# Antibody Fv designs against a THAP-type domain-containing protein

The target was a THAP-type domain-containing protein from the TACK group.

Target sequence: MGKVEKGITCSVLGCQESADRSMSLAKAKMSQDLDFDNSKKRVYLCRNHYKDWKKSSKEDRENERMRWN

Starting Fv, with heavy (HC) and light (LC) chains each numbered sequentially: VH: EVQLVESGGGLVKPGGSLKLSCAASGFTFIFHRMSWVRQTPEKRLEWVAMITGRLGKTYYPDSVKGRFTISRDNAKNTLYLQMSSLRSEDTAMYYCARDNQLIGMQYWGQGTLVTVSA VL: DIQMTQSPASQSASLGESVTITCLASQTINDDLAWYQQKPGKSPQLLIYAASNLFDGVPSRFSGSGSGTKFSFKISSLQAEDFVSYYCQQYFSIPYTFGGGTKLEIK

The predicted pose of the binder on its target:
């Protein structure tokens, strides 16, 4: 995932924190904890929401790999 | 095997309250968002609540906001819908569903009937 | 709120024919559209997700297409068990909304 330019706000709905990481919307939606504006192609995550994304997306990321073998 | 089993439906008068339950099994409950969807007597499907996985954030349409509360007990693998200030237009079959923001509502329970009538 | 306009409300067809059902979204939903089947007395069952992907175990005679605002669902070579109801649903934005449904009846 790419580093984020200064001043970009976290994409999680209701969050106003500065973003730390970015990823594609499709990858972000593997989290069943976090909600986004689905009209955007990139998602920007603050440090805390990136940690949440890592925890909450693990199962969907693993299922996606096994499903497309 | 994913299983979702709703309970708690019944007959209630307008202005009354009812709490629905959905027992979940066959998957790691805490990692999945869950929704309640109702089907009216006219067969119209309406989404009425969603709760996210670990973080438990809740969402409602305006038609039920303030009257319905979705919650989950992750230790008991159980989803709830607390309904209050019930109206005749809330009469419907209520389904719980395992939701996913990439796929939609993958698995549905059998439903529990709520009838609101004077 | 995004309105989903599903047509037709009902459709008659014969065994072995093909039918197409349409959903129109009031604004773009990209491809965040699902199709459900509902047999009488049963809950809805997911058939198609992301406009065109078959869910696990769904027969290949079912297909979906479209993006943006116009979506189509097709059943090829209709079987007896297919004469039931079908619904589209957008999951692009809250509140999630369903089409009004299509009842498929045998001629």
């Amino acid at each position: 995932m790419g580093k984020v330019e200064k001043g970009i706000t976290c994409s999680v709905l209701g969050c106003q924190e500065s973003a730390d990481r970015s990823m594609s919307l499709a990858k972000a939606k593997m989290s069943q904890d976090l909600d986004f504006d689905n009209s955007k192609k990139r998602v920007y995550l603050c440090r805390n929401h990136y940690k949440d994304w890592k925890k909450s997306s693990k199962e969907d990321r693993e299922n996606e790999r096994m499903r497309w073998n | 095997e994913v299983q979702l089993v709703e309970s708690g439906g019944g007959l209630v008068k307008p202005g009354g309250s009812l709490k629905l339950s959905c027992a979940a099994s066959g998957f790691t409950f805490i990692f999945h968002r869950m929704s309640w969807v109702r089907q009216t007597p006219e067969k119209r499907l309406e989404w009425v609540a969603m709760i996210t996985g670990r973080l438990g954030k809740t969402y409602y349409p305006d038609s039920v906001k303030g009257r319905f509360t979705i919650s989950r007990d992750n230790a008991k693998n159980t989803l709830y819908l607390q309904m209050s200030s019930l109206r005749s237009e809330d009469t419907a079959m209520y389904y719980c569903a395992r939701d996913n923001q990439l796929i939609g509502m993958q698995y549905w329970g059998q439903g529990t009937l709520v009838t609101v009538s004077a | 709120d995004i309105q989903m306009t599903q047509s037709p409300a009902s459709q008659s067809a014969s065994l072995g024919e093909s039918v197409t059902i349409t959903c129109l979204a009031s604004q773009t939903i990209n491809d965040d559209l699902a199709w459900y089947q509902q047999k009488p007395g049963k809950s809805p069952q997911l058939l198609i997700y992301a406009a065109s992907n078959l869910f696990d175990g769904v027969p290949s005679r079912f297909s979906g297409s479209g993006s943006g605002t116009k979506f189509s669902f097709k059943i090829s070579s209709l079987q007896a068990e297919d004469f039931v109801s079908y619904y589209c649903q957008q999951y692009f934005s809250i509140p999630y909304t369903f089409g009004g449904g299509t009842k498929l009846e045998i001629k």

All structures and binding effects here were predicted by computation, and none was measured.

## HC R54H and HC N100S

With HC R54H and HC N100S, the binder was predicted to fall far short of the starting design. In CDR-H2, HC Arg54 had formed salt bridges with target Asp33 and Asp52, whereas histidine offered only hydrogen bonding to Asp33. In CDR-H3, HC Asn100 had packed against target Gln32 and hydrogen-bonded to Asp60, while the shorter serine only grazed Gln32. Either loss could have mattered, and the starting sequence remained the working design.

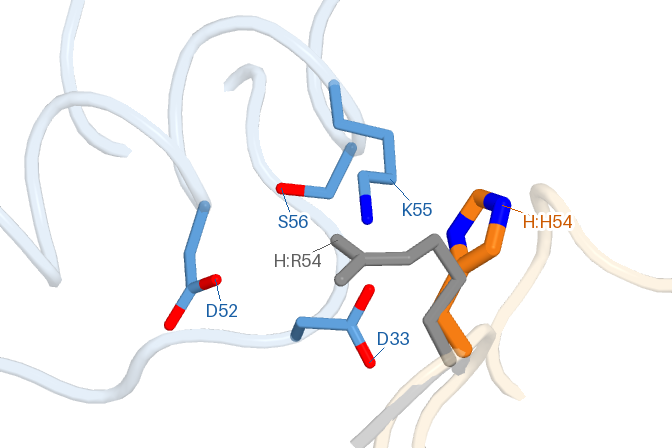
HC R54H near target Asp33, Asp52 and Lys55, with the old side chain in gray, the new one in orange and target residues in blue. These views use one predicted model apiece and draw its polar contacts as dashes; the text follows the consensus of the predictions, so the two can differ.

## HC F31W and HC N100H

Predicted affinity improved with HC F31W and HC N100H. In CDR-H1, HC Phe31 had hardly reached the target, but the larger tryptophan lay against the target's helical Lys55 and Ser56. HC His100 kept asparagine's hydrogen bond to target Asp60 and added one to Gln32, as suits a ring that can both donate and accept. These gains apparently outweighed the loss of two hydrogen bonds from HC Arg33 to the target backbone and the salt bridge from HC Arg54 to target Asp33. Both mutations entered the working design.

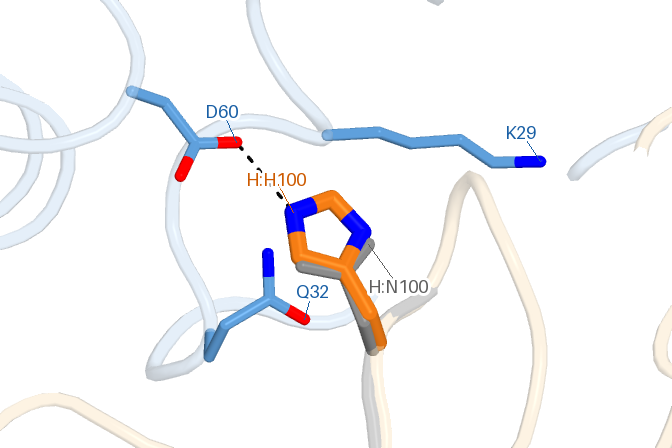
HC N100H beside target Lys29, Gln32 and Asp60.

## HC L102T and LC F92Y

The variant with HC L102T and LC F92Y was predicted to bind about as strongly as the working design. HC Thr102, in CDR-H3, rested on target Lys29 as leucine had. LC Tyr92, in CDR-L3, kept phenylalanine's packing and backbone hydrogen bond with target Asn38. Neither new hydroxyl found a partner on the target, and neither mutation was kept.

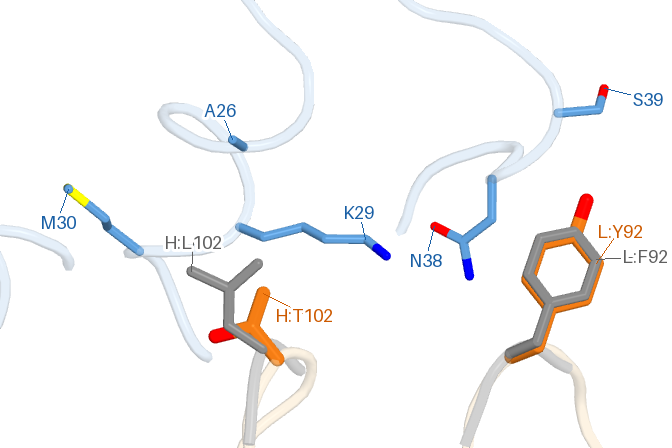
LC F92Y and HC L102T with target Lys29, Met30, Asn38 and Ser39.

## HC G53W and HC R54M

With HC G53W and HC R54M, the modelled hold on the target was far weaker. The backbone of HC Gly53 had hydrogen-bonded to target Gln32 and Asp33, and HC Arg54 had paired with target Asp52. The variant could not be placed reliably on the target, so its contacts were unknown. Tryptophan may have crowded the close backbone approach, and methionine cannot form a salt bridge. Both were discarded.

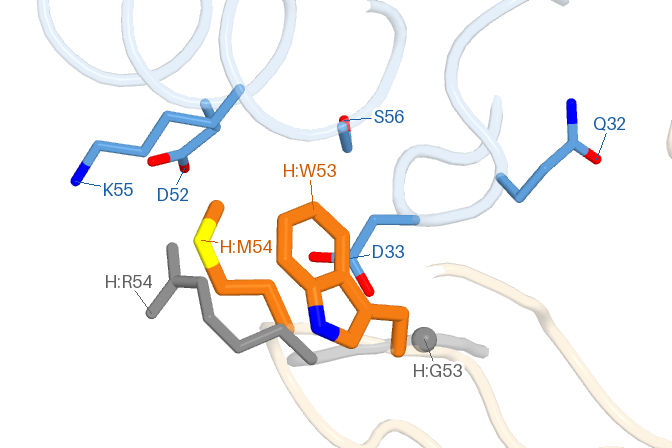
HC G53W and HC R54M with target Gln32, Asp33, Asp52 and Lys55.

## HC T52N and HC Y59H

Carrying HC T52N and HC Y59H, both in CDR-H2, the binder was predicted to outperform the working design. HC Thr52 had only packed against target Asp33. Asparagine added hydrogen bonds to that residue's backbone and to target Asp35, a good use of an amide beside an acidic loop. HC His59 gave up tyrosine's packing on Asp35 but kept the hydrogen bond, and HC Lys57 gained a salt bridge to the same aspartate. This richer polar network probably explained the gain, and both mutations were carried forward.

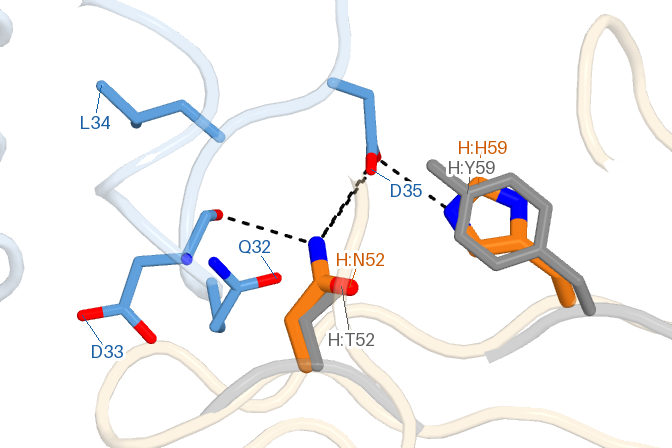
HC T52N and HC Y59H along target Gln32, Asp33, Leu34 and Asp35.

## HC N52T and HC H100N

Computed affinity dropped with the reversions HC N52T and HC H100N. HC Thr52 lost both of asparagine's hydrogen bonds, HC Asn100 lost histidine's bond to target Gln32, and HC Lys57 no longer paired with target Asp35. HC Arg33 recovered two hydrogen bonds, apparently too little to compensate. The working design kept HC Asn52 and His100.

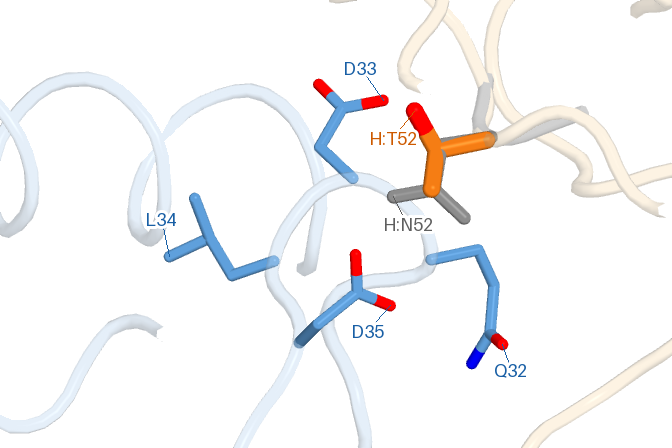
HC N52T beside target Gln32, Asp33, Leu34 and Asp35.

## HC R33S and LC F92H

The variant with HC R33S and LC F92H appeared in the models to bind less strongly than the working design. In CDR-H1, HC Ser33 traded arginine's salt bridge with target Asp35 for a hydrogen bond to the backbone of target Gln32. LC His92 preserved the contacts with target Asn38 but lost packing on Ser39. The missing charge pair was a plausible cause, though it was not isolated. Neither mutation was kept.

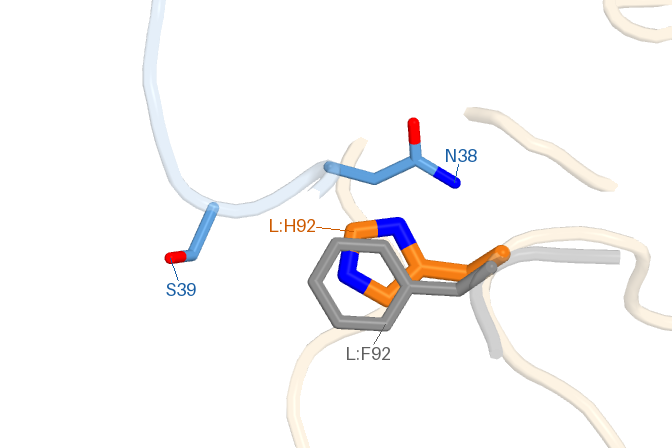
LC F92H next to target Asn38 and Ser39.

## HC L55V and LC D32S

With HC L55V and LC D32S, the binder's predicted grip loosened. HC Leu55, in CDR-H2, had packed against target Asp33 and Asp52, but the shorter valine made no lasting contact. Backbone hydrogen bonds from HC positions 53 to 55 to target Asp33 also disappeared, although HC Arg54 regained its salt bridge there. In CDR-L1, serine removed the salt bridge between LC Asp32 and target Lys29. Both mutations were dropped.

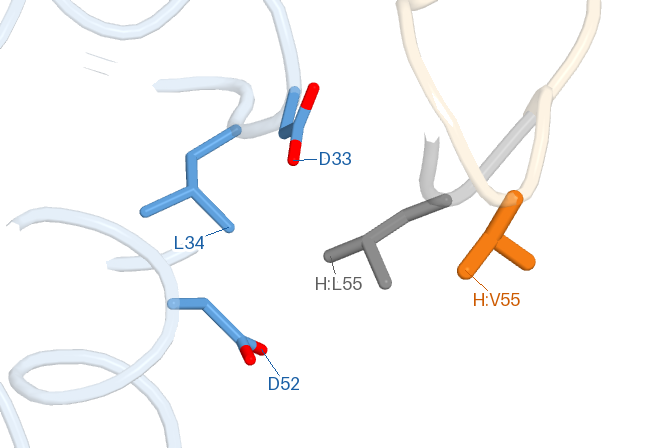
HC L55V near target Asp33, Leu34 and Asp52.

## HC K57T and LC Y91L

With HC K57T and LC Y91L, the binder was predicted to perform like the working design. HC Thr57 lost lysine's salt bridge to target Asp35, and HC Leu55 lost its backbone bond to target Asp33. In CDR-L3, LC Leu91 made a backbone hydrogen bond to target Asn38, which tyrosine had only brushed. The changes may have cancelled, or the bridge may have mattered little because Asp35 had other partners. The working design was unchanged.

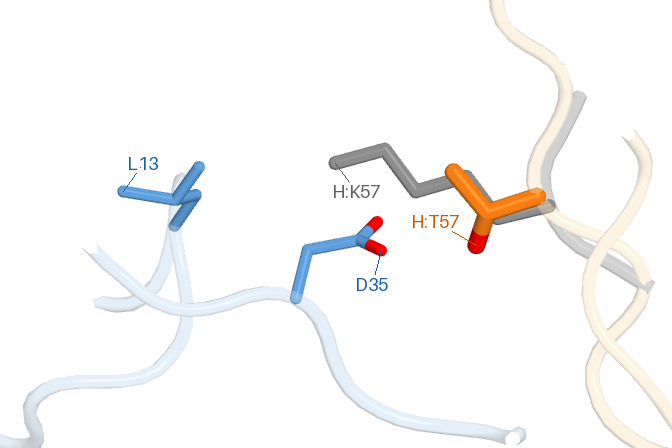
HC K57T with target Leu13 and Asp35.

## HC W31E and HC H100L

Predicted affinity fell sharply with HC W31E and HC H100L. HC Glu31 gave up tryptophan's packing on target Lys55 and Ser56 and put a negative charge near target Glu59. HC Leu100 still touched target Gln32 but could not replace histidine's hydrogen bonds to Gln32 and Asp60. The links from HC His32 to target Glu59 and from HC Arg54 to target Asp52 also broke. Repulsion and lost polar bonds probably both contributed, and the pair was discarded.

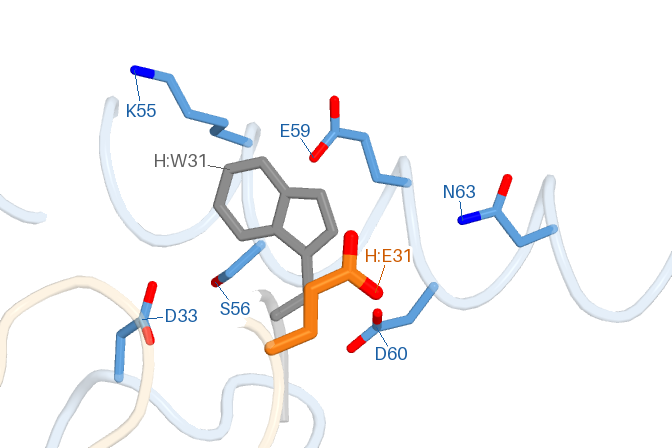
HC W31E facing target Lys55, Ser56, Glu59 and Asp60.

## HC R33W and HC H59Y

The variant with HC R33W and HC H59Y was expected to bind far less strongly than the working design. Both positions had engaged target Asp35, HC Arg33 by a salt bridge and HC His59 by a hydrogen bond. No dependable model of the new complex emerged. Since earlier designs had accommodated HC Tyr59, the bulky, uncharged tryptophan was the likelier cause. Neither mutation was kept.

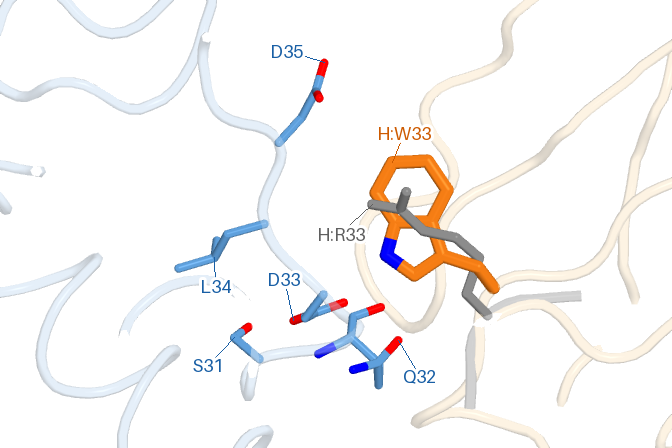
HC R33W with the target loop from Ser31 to Asp35.

## HC N52Y and HC G53N

With HC N52Y and HC G53N, the computed hold on the target was much weaker. HC Tyr52 spread over target Gln32 to Asp35 and kept a hydrogen bond to Asp35, but lost the one to the Asp33 backbone. HC Asn53 packed on target Asp33 in place of glycine's backbone bond to it, and HC Leu55 left target Asp52. Extra packing seemed a poor substitute for closely fitted hydrogen bonds, and both mutations were dropped.

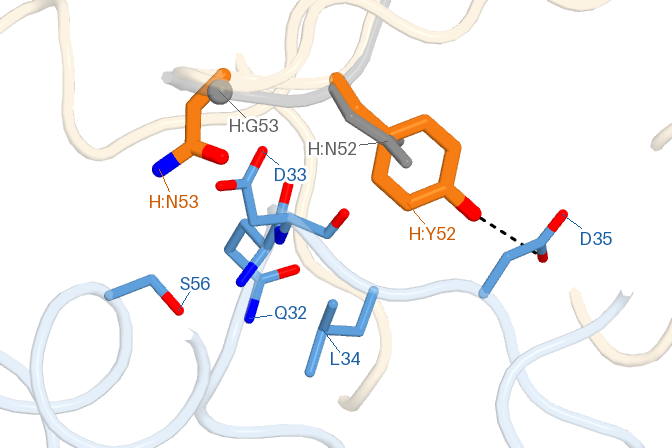
HC N52Y and HC G53N with target Gln32, Asp33, Asp35 and Ser56.

## HC D99V and HC L102A

With HC D99V and HC L102A, both in CDR-H3, the binder was predicted to surpass the working design. HC Val99, like the aspartate before it, only skimmed target Gln32, and HC Ala102 packed on target Lys29 as leucine had. These direct contacts did not explain the gain. However, HC Arg33 regained hydrogen bonds to the backbone of target Gln32 and Leu34, perhaps because removing a charge or trimming bulk let the loops settle. Both mutations joined the working design.

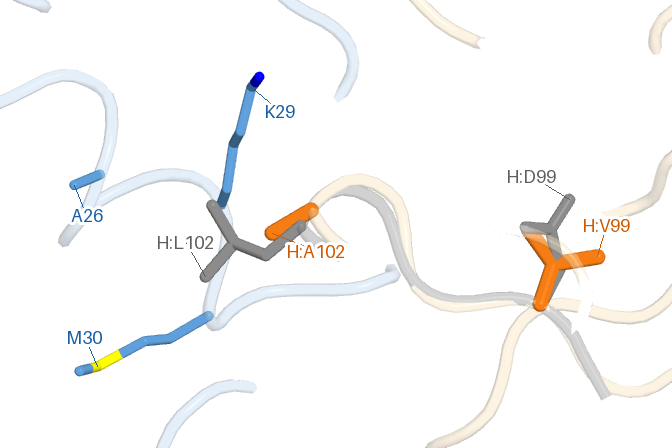
HC L102A and HC D99V with target Ala26, Lys29 and Met30.

## HC G53F and LC D32S

Modelled affinity was severely reduced with HC G53F and LC D32S. HC Phe53 packed against target Asp33 and Ser56 but lost glycine's backbone-to-backbone bond with Gln32, and HC Leu55 again left target Asp52. LC Ser32 once more removed the salt bridge to target Lys29. The drop exceeded that of the earlier design containing LC D32S, suggesting a cost from bulk at HC position 53. Neither mutation was kept.

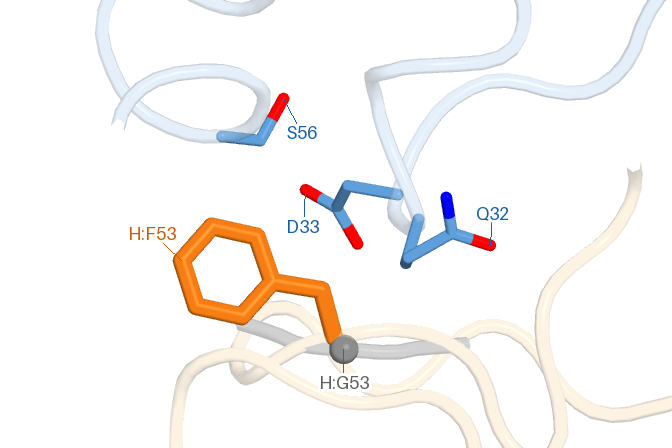
HC G53F among target Gln32, Asp33 and Ser56.

## HC T28N and HC R54H

The variant with HC T28N and HC R54H was predicted to bind about as well as the working design. In CDR-H1, HC position 28 stayed at the fringe of target Glu59 with either side chain. HC His54 kept the backbone bond to target Asp33, losing both the salt bridge to Asp52 and the unfavorable closeness to Lys55, which may have offset each other. This suggested that the first design's large drop came from HC N100S or depended on its different background. Neither mutation was adopted.

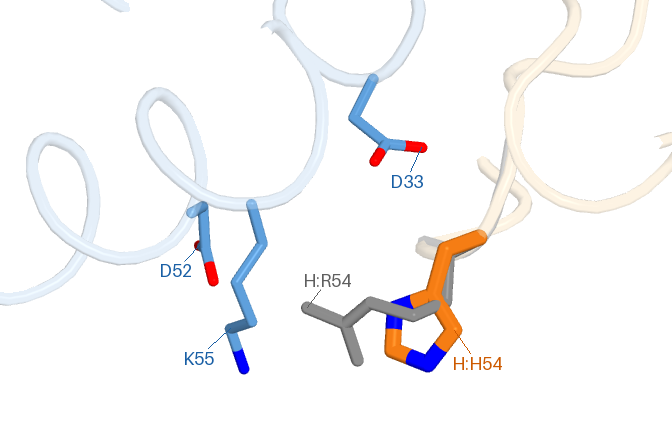
HC R54H with target Asp33, Asp52 and Lys55.

## The resulting design

The best design carried HC F31W, T52N, Y59H, D99V, N100H and L102A, with the LC unchanged. It was predicted to bind far better than the starting Fv, through a confidently modelled interface.

Its sequence: VH: EVQLVESGGGLVKPGGSLKLSCAASGFTFIWHRMSWVRQTPEKRLEWVAMINGRLGKTHYPDSVKGRFTISRDNAKNTLYLQMSSLRSEDTAMYYCARVHQAIGMQYWGQGTLVTVSA VL: DIQMTQSPASQSASLGESVTITCLASQTINDDLAWYQQKPGKSPQLLIYAASNLFDGVPSRFSGSGSGTKFSFKISSLQAEDFVSYYCQQYFSIPYTFGGGTKLEIK

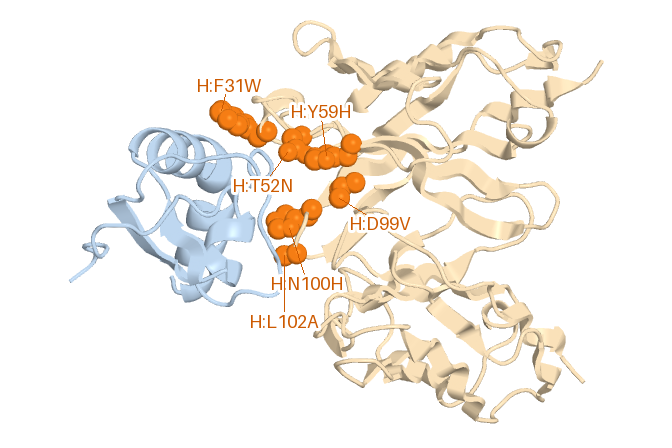
The whole final complex, with the target in pale blue, the binder in pale orange and side chains that differ from the start as orange spheres.

## What the predictions favor

The predictions favored polar contacts with the target loop from Gln32 to Asp35: a positive charge at HC Arg33, hydrogen-bonding side chains at HC Asn52 and His59, and glycine at HC position 53 for a close backbone fit. HC Gln101, never varied, also bonded to this loop. On the neighboring helix, they favored a large aromatic at HC position 31 against target Lys55 and Ser56, histidine at HC position 100 linking target Asp60 to Gln32, and HC Leu55 reaching target Asp52. Target Lys29 was met by the acidic LC Asp32 and needed only a small side chain at HC position 102, while HC position 99 accepted valine in place of its acid.

HC positions 28, 54 and 57 and LC positions 91 and 92 each tolerated a substitution. The predictions argued against any side chain tried at HC position 53, bulky aromatics at HC positions 33 and 52, an acid near target Glu59, serine or leucine at HC position 100, and loss of the charge pairs at HC Arg33 and LC Asp32. All mutations were tested in pairs, so these preferences for individual positions remained inferences.